# Substitutions in a minibinder against a DUF2505 family protein

This site on a DUF2505 family protein from Actinomycetes poses a mixed chemical problem. Nonpolar side chains are spread over helices and loops, among lysines and exposed backbone groups, so a binder has to cover greasy surface without stranding polar atoms. Structures and binding effects here are computed rather than measured, and may be mistaken.

Target sequence: MPQFTVQLNVNGPASAVWALLTDDAFLEDLYRNRLQYVQWSVTARRTAPEGDLIREVALIPPMNAPAPVRKLLGSGFRETEESRFDPQQLTWTWRRIPSTMADKITEEGRVRVEEAADGSSRLIAETTIECKVFGVGGLMESTAEKHSRHDWETLGEALGQRLAEGTS

Starting 75-residue minibinder: FFFSFEDMSLEELLRLLPAHKRGMREAARRFERRAEAGEASEEVAREYREDSRTAEEILEDLEEAIRRRRRELGQ

Each variant is made from, and compared with, the best design so far, called the parent sequence.

## F3A, T54V and D61E

With F3A, T54V and D61E, predicted binding is greatly improved. In the binder's N-terminal loop, Phe3 lies against target Pro66, Val69, Leu139 and Thr143; Ala3 sits by Thr143 and Lys146, moving its backbone hydrogen bond from Ala65 to Thr143. Binder Phe1 and Phe2 gain backbone bonds to target Pro62 and Ala65, respectively.

In helix 2, Val54 adds target Leu72 to the threonine's contacts with Pro68 and Val136, and the longer Glu61 hydrogen-bonds to the backbone of target Ala67. A reseated loop, a better nonpolar match and extra reach could each contribute, but none is tested alone. All three substitutions are carried forward.

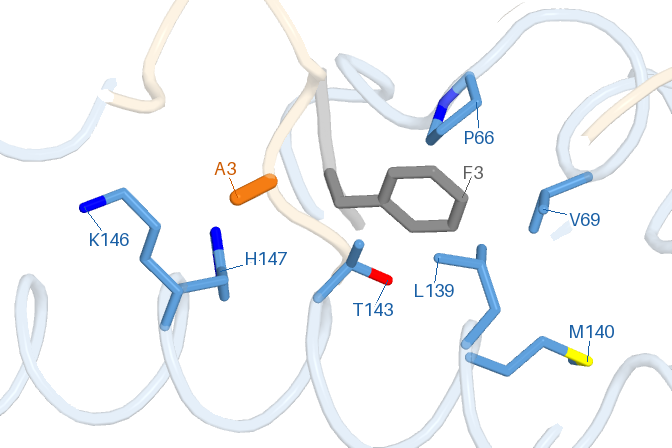
F3A near target Pro66, Val69, Thr143 and Lys146, with the old side chain gray, the new one orange and target residues blue. Only one of the repeated predictions is pictured each time, with dashes for its possible hydrogen bonds; the text follows the consensus of the predictions, so the two can differ.

## S52N

S52N leaves predicted binding essentially unchanged. Serine and asparagine at this helix 2 position both only graze target Phe134, so the polar swap alters little. The parent sequence stays.

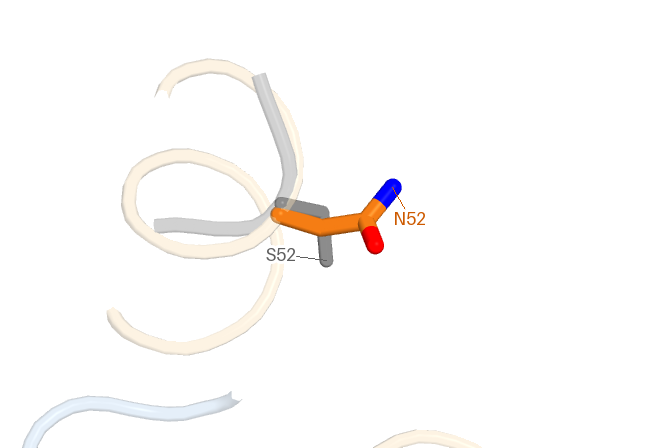
S52N, with no target residue near enough to draw.

## E61M

The E61M variant underperforms in silico. Methionine touches target Pro66 as well as Pro68 but lacks glutamate's hydrogen bond to Ala67. The binder's loop also loses backbone bonds to target Asn64 and Ala65. Extra nonpolar contact apparently does not repay these losses.

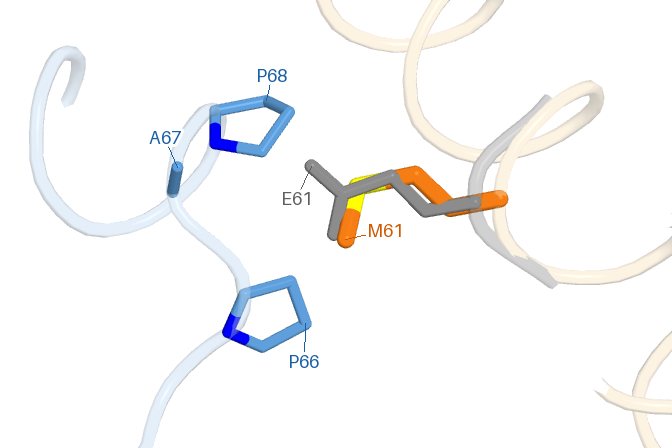
E61M beside target Pro66, Ala67 and Pro68.

## S4D, E57K and E61K

Together, S4D, E57K and E61K sharply reduce predicted binding. In the parent sequence, Ser4 pairs with the backbone of target Asn64, and both glutamates rest against target Pro68. The variant cannot be placed reliably. Reversing two charges near target Arg70 and Lys71 may be unfavorable, but that effect cannot be separated from S4D.

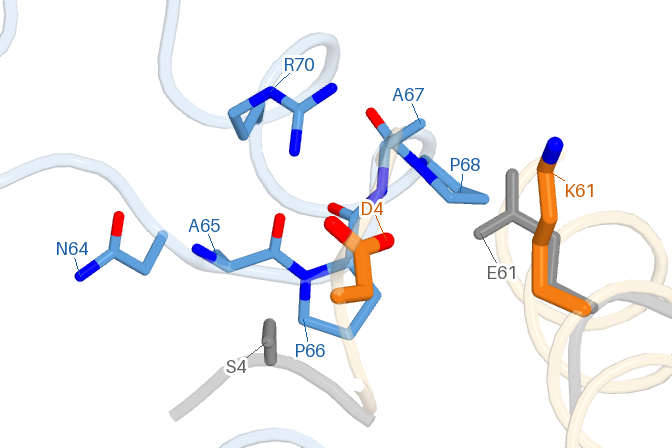
S4D and E61K laid onto the earlier pose, near target Asn64, Pro68 and Arg70.

## A27W, E57F and E61F

The variant carrying A27W, E57F and E61F underperforms badly in silico. Ala27 in helix 1 meets target Phe134, and the glutamates meet target Pro68. Aromatic rings can suit such partners, yet no dependable pose emerges. Crowding or the loss of Glu61's hydrogen bond could be responsible.

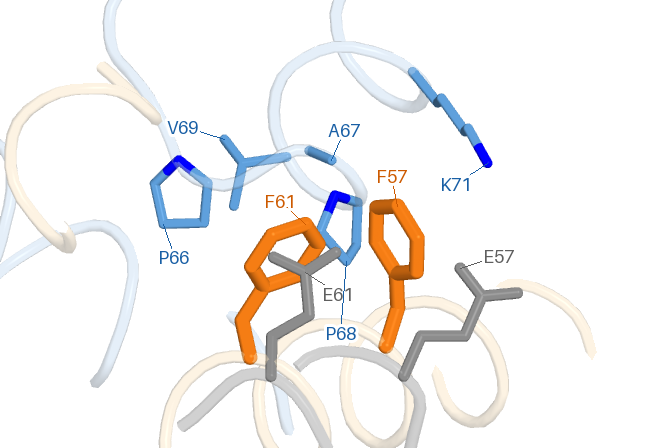
E61F and E57F overlaid on the earlier pose, by target Pro66, Pro68 and Lys71.

## A3Q, E12W and D51W

Predicted binding is much reduced by A3Q, E12W and D51W. In the parent sequence, Ala3 fits against target Thr143, Glu12 forms a salt bridge with target Lys146, and Asp51 bonds to the backbone of target Phe134. Tryptophan cannot reproduce either carboxylate interaction, a plausible cost, although the variant's pose is too uncertain to interpret.

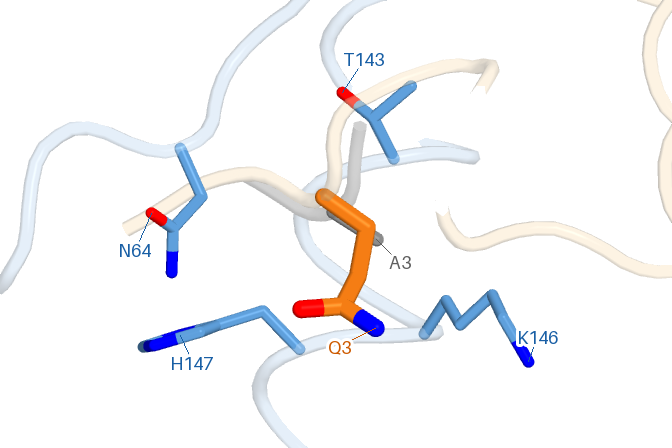
A3Q among target Asn64, Thr143, Lys146 and His147.

## D7E, S52R and I58Y

Combining D7E, S52R and I58Y strongly reduces predicted binding. Binder residue 7 remains marginal, and Arg52 has no stable target partner. Tyr58 keeps isoleucine's contacts with target Pro68, Val69, Val136 and Leu139 and adds Pro66, while the binder's loop loses its backbone bonds to target Asn64 and Ala65. The larger ring may displace that loop, though its effect is not isolated.

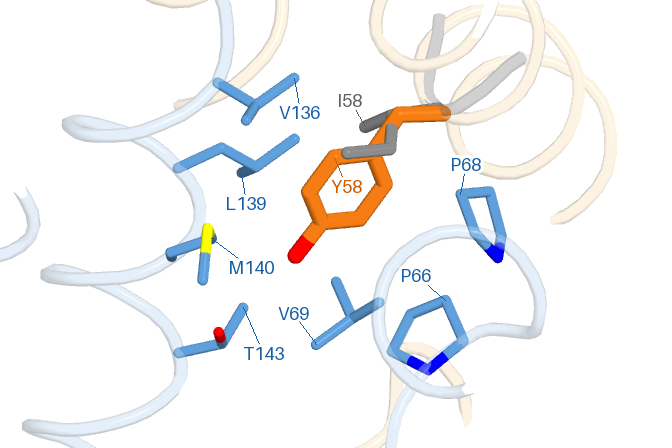
I58Y against target Pro66, Pro68, Val69, Val136 and Leu139.

## S4T

S4T underperforms the parent sequence in silico. Threonine touches target Asn64 and Ala65 but gives up serine's backbone bond to Asn64, and binder Phe2 loses its bond to Ala65. A β-branched side chain may disturb the loop shape that supports this pairing.

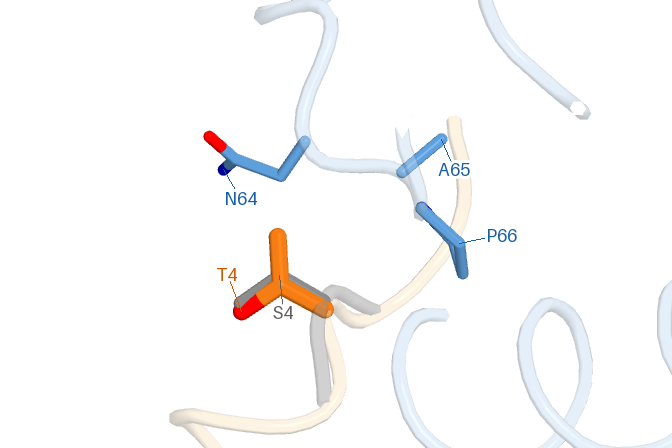
S4T alongside target Asn64, Ala65 and Pro66.

## E61R

With E61R alone, predicted binding is greatly reduced. Arginine still meets target Pro68, but the bond to Ala67 disappears, as does binder Val54's contact with target Val136. Taken with E61M, this suggests a preference for a hydrogen-bond acceptor here, with positive charge an added cost.

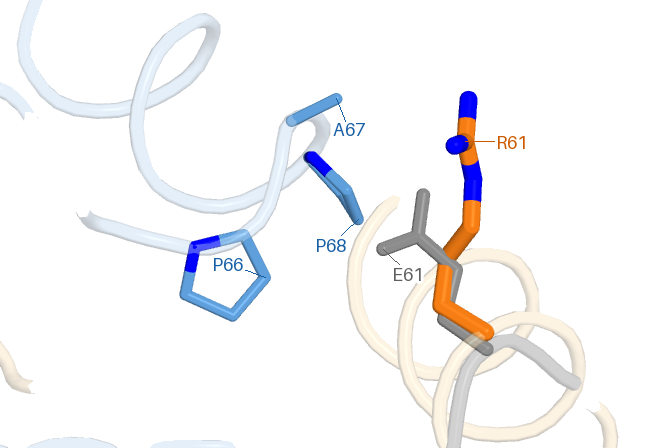
E61R next to target Pro66, Ala67 and Pro68.

## G23Y

In silico, G23Y underperforms by a wide margin. Gly23 in helix 1 just brushes target Gly135, and the variant has no trustworthy pose. There is probably too little room for a tyrosine ring where the two backbones approach.

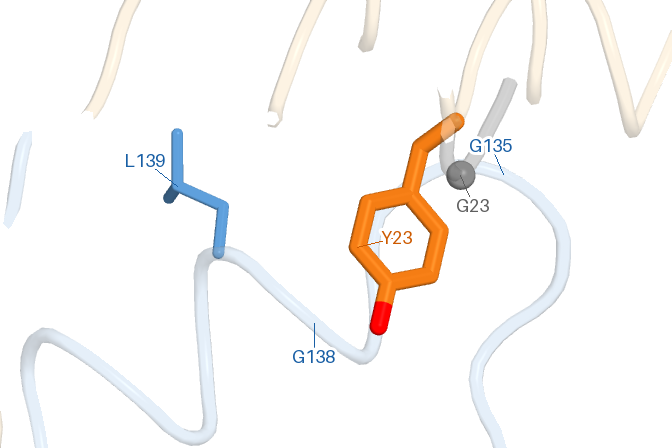
G23Y near target Gly135, Gly138 and Leu139.

## S52P

Predicted binding is reduced by S52P. The faint contact with target Phe134 fades, and binder Asp51 and Val54 lose contact with target Val133 and Val136, respectively. Proline lacks the amide hydrogen a helix normally uses, so it likely distorts helix 2 and shifts its neighbors.

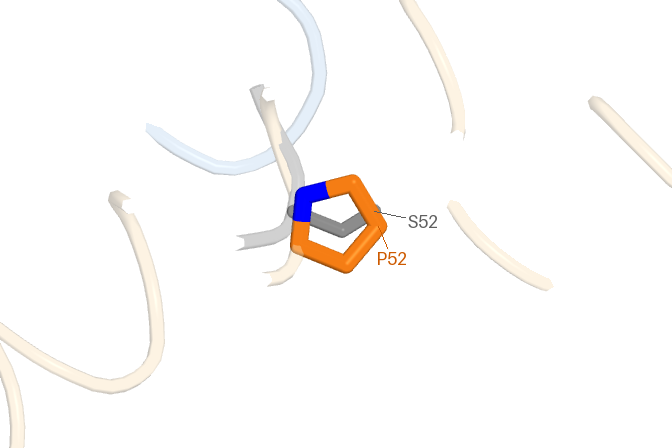
S52P, with no target residue within drawing distance.

## F1G

The F1G variant far outperforms the parent sequence in silico. Phe1 contacts target Pro61, Phe77, Ile105 and Glu107 and bonds to the Pro62 backbone, whereas Gly1 only skims the surface around target Pro61, Glu79 and His147. Binder Phe2 also loses contact with target Thr143. These losses do not explain the gain; perhaps fitting a bulky terminal ring strains the loop. F1G is carried forward.

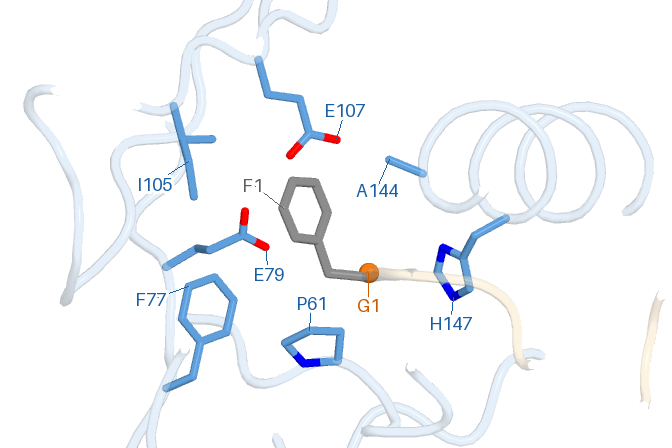
F1G amid target Pro61, Phe77, Glu79, Ile105 and Glu107.

## E39K

E39K performs about like the new parent sequence in silico. Neither residue at this binder loop position makes lasting contact with the target, which probably makes the charge reversal tolerable. It is not kept.

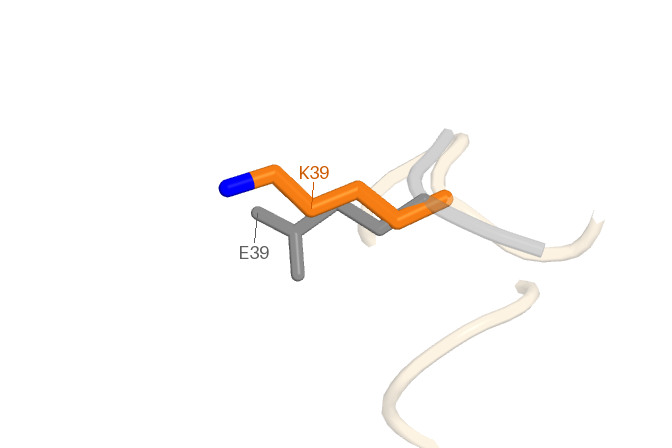
E39K, with no target residue close enough to show.

## G1K, S4N and A27L

G1K, S4N and A27L jointly reduce predicted binding. Lys1 gains salt bridges to target Glu79 and Glu107 and a backbone bond to Pro62. Asn4 adds a hydrogen bond to target Asn64, and Leu27 reaches target Gly135 as well as Phe134. However, binder Met8 and Leu16 part from target Thr143 and Leu139, and binder Glu47 loses its salt bridge to target Lys104. The local gains may come at the expense of overall fit.

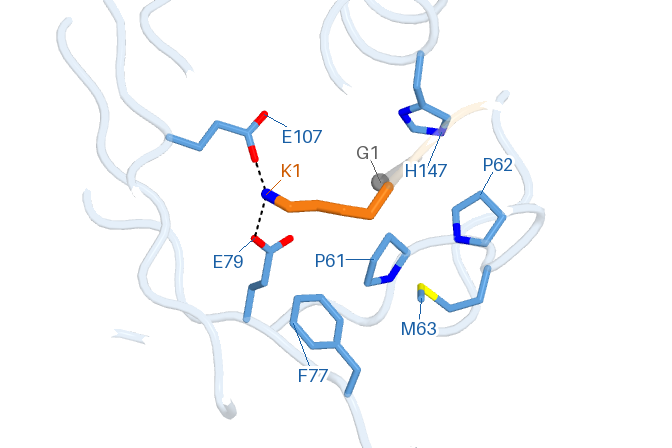
G1K near target Pro61, Pro62, Phe77, Glu79 and Glu107.

## A27V

On its own, A27V underperforms in silico. Valine still touches target Phe134, but helix 2 loosens: binder Glu47, Tyr48 and Asp51 lose their respective interactions with target Lys104, Phe134 and Val133. The same salt bridge breaks in the Leu27 variant, suggesting that bulk here pushes helix 2 away from the target.

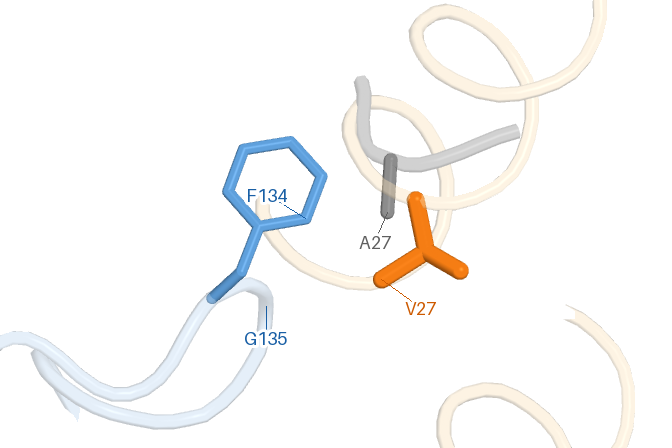
A27V by target Phe134 and Gly135, with the old binder laid onto the new pose.

## F2L, F5N and D7E

Predicted binding is severely reduced with F2L, F5N and D7E. In the parent sequence, Phe2 nestles among target Ala65, Val69, Leu73, Met140 and Ala144, Phe5 covers target Pro66 and Leu139, and Asp7 is peripheral. No reliable pose results. Losing the rings is a plausible cause, although D7E also appears in another poor variant and cannot be cleared.

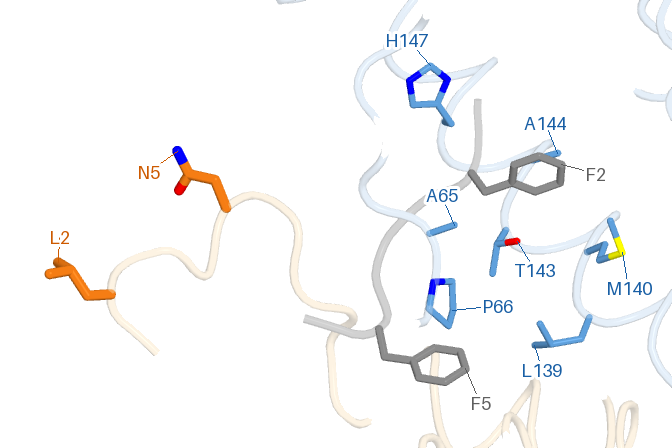
F2L and F5N superimposed on the earlier pose, near target Ala65, Pro66, Leu139 and Met140.

## M8F, G23N and D51E

After M8F, G23N and D51E, predicted binding is roughly unchanged. Phe8 keeps methionine's contacts with target Thr143 and Lys146, and Asn23 lightly brushes target Gly135, Gly138 and Leu139. Glu51 preserves the bond to the backbone of target Phe134 and adds a salt bridge to Lys104, while binder Leu16 leaves target Leu139. The substitutions may be individually neutral or may cancel, and none is kept.

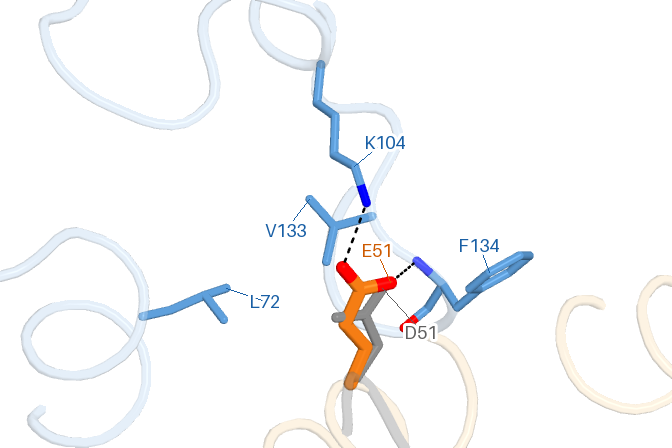
D51E with target Leu72, Lys104, Val133 and Phe134.

## S4H, F5V and E47M

The S4H, F5V and E47M variant underperforms heavily in silico. It replaces the serine paired with target Asn64, shrinks the side chain covering target Pro66 and Leu139, and removes the charge facing target Lys104. Any of these could matter, and without a credible pose the cause stays open.

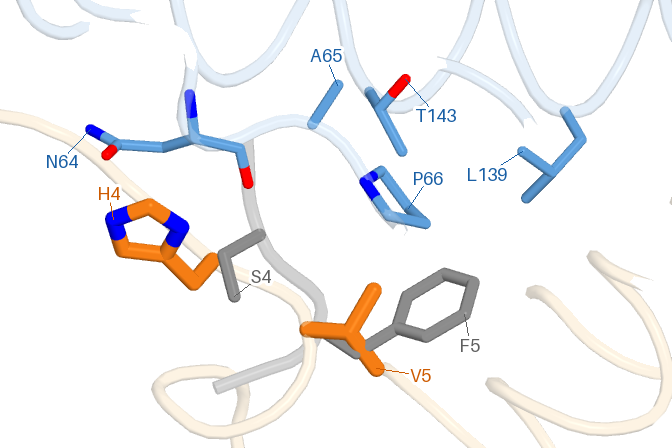
S4H and F5V placed on the earlier pose, beside target Asn64, Pro66 and Leu139.

## Final design: F1G, F3A, T54V and D61E

The best design carries F1G, F3A, T54V and D61E. It far outperforms the starting sequence in silico, and its interface is modelled with confidence.

Final sequence: GFASFEDMSLEELLRLLPAHKRGMREAARRFERRAEAGEASEEVAREYREDSRVAEEILEELEEAIRRRRRELGQ

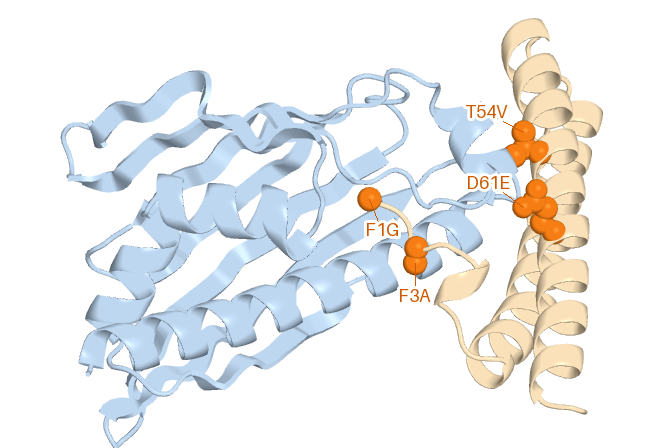
The whole final complex, with the target pale blue, the binder pale orange and side chains that differ from the start as orange spheres.

## What the predictions favor

In the binder's N-terminal loop, the predictions favor glycine at position 1 and a backbone that pairs with target Asn64, Ala65 and Thr143. The best design does this with small Ala3 and unbranched Ser4, while aromatic Phe2 and Phe5 cover nonpolar surface.

On the helices, they favor aliphatic Val54 and Ile58 against the target patch around Pro68 and Val136, and a small Ala27 that lets Tyr48 and Asp51 settle on target Phe134. Acidic binder residues supply the polar contacts: Glu12 and Glu47 pair with target Lys146 and Lys104, and Asp51 bonds to the Phe134 backbone. Glutamate is preferred to methionine or arginine at binder position 61, although the final model retains only its contact with target Pro68 and not the bond to Ala67.

The predictions argue against tyrosine at binder position 23, added bulk at 27, threonine at 4, proline at 52 and positive charge at 61. Extra contacts alone are a poor guide, since several variants gain them while losing backbone pairing or a salt bridge, and their predicted binding is reduced.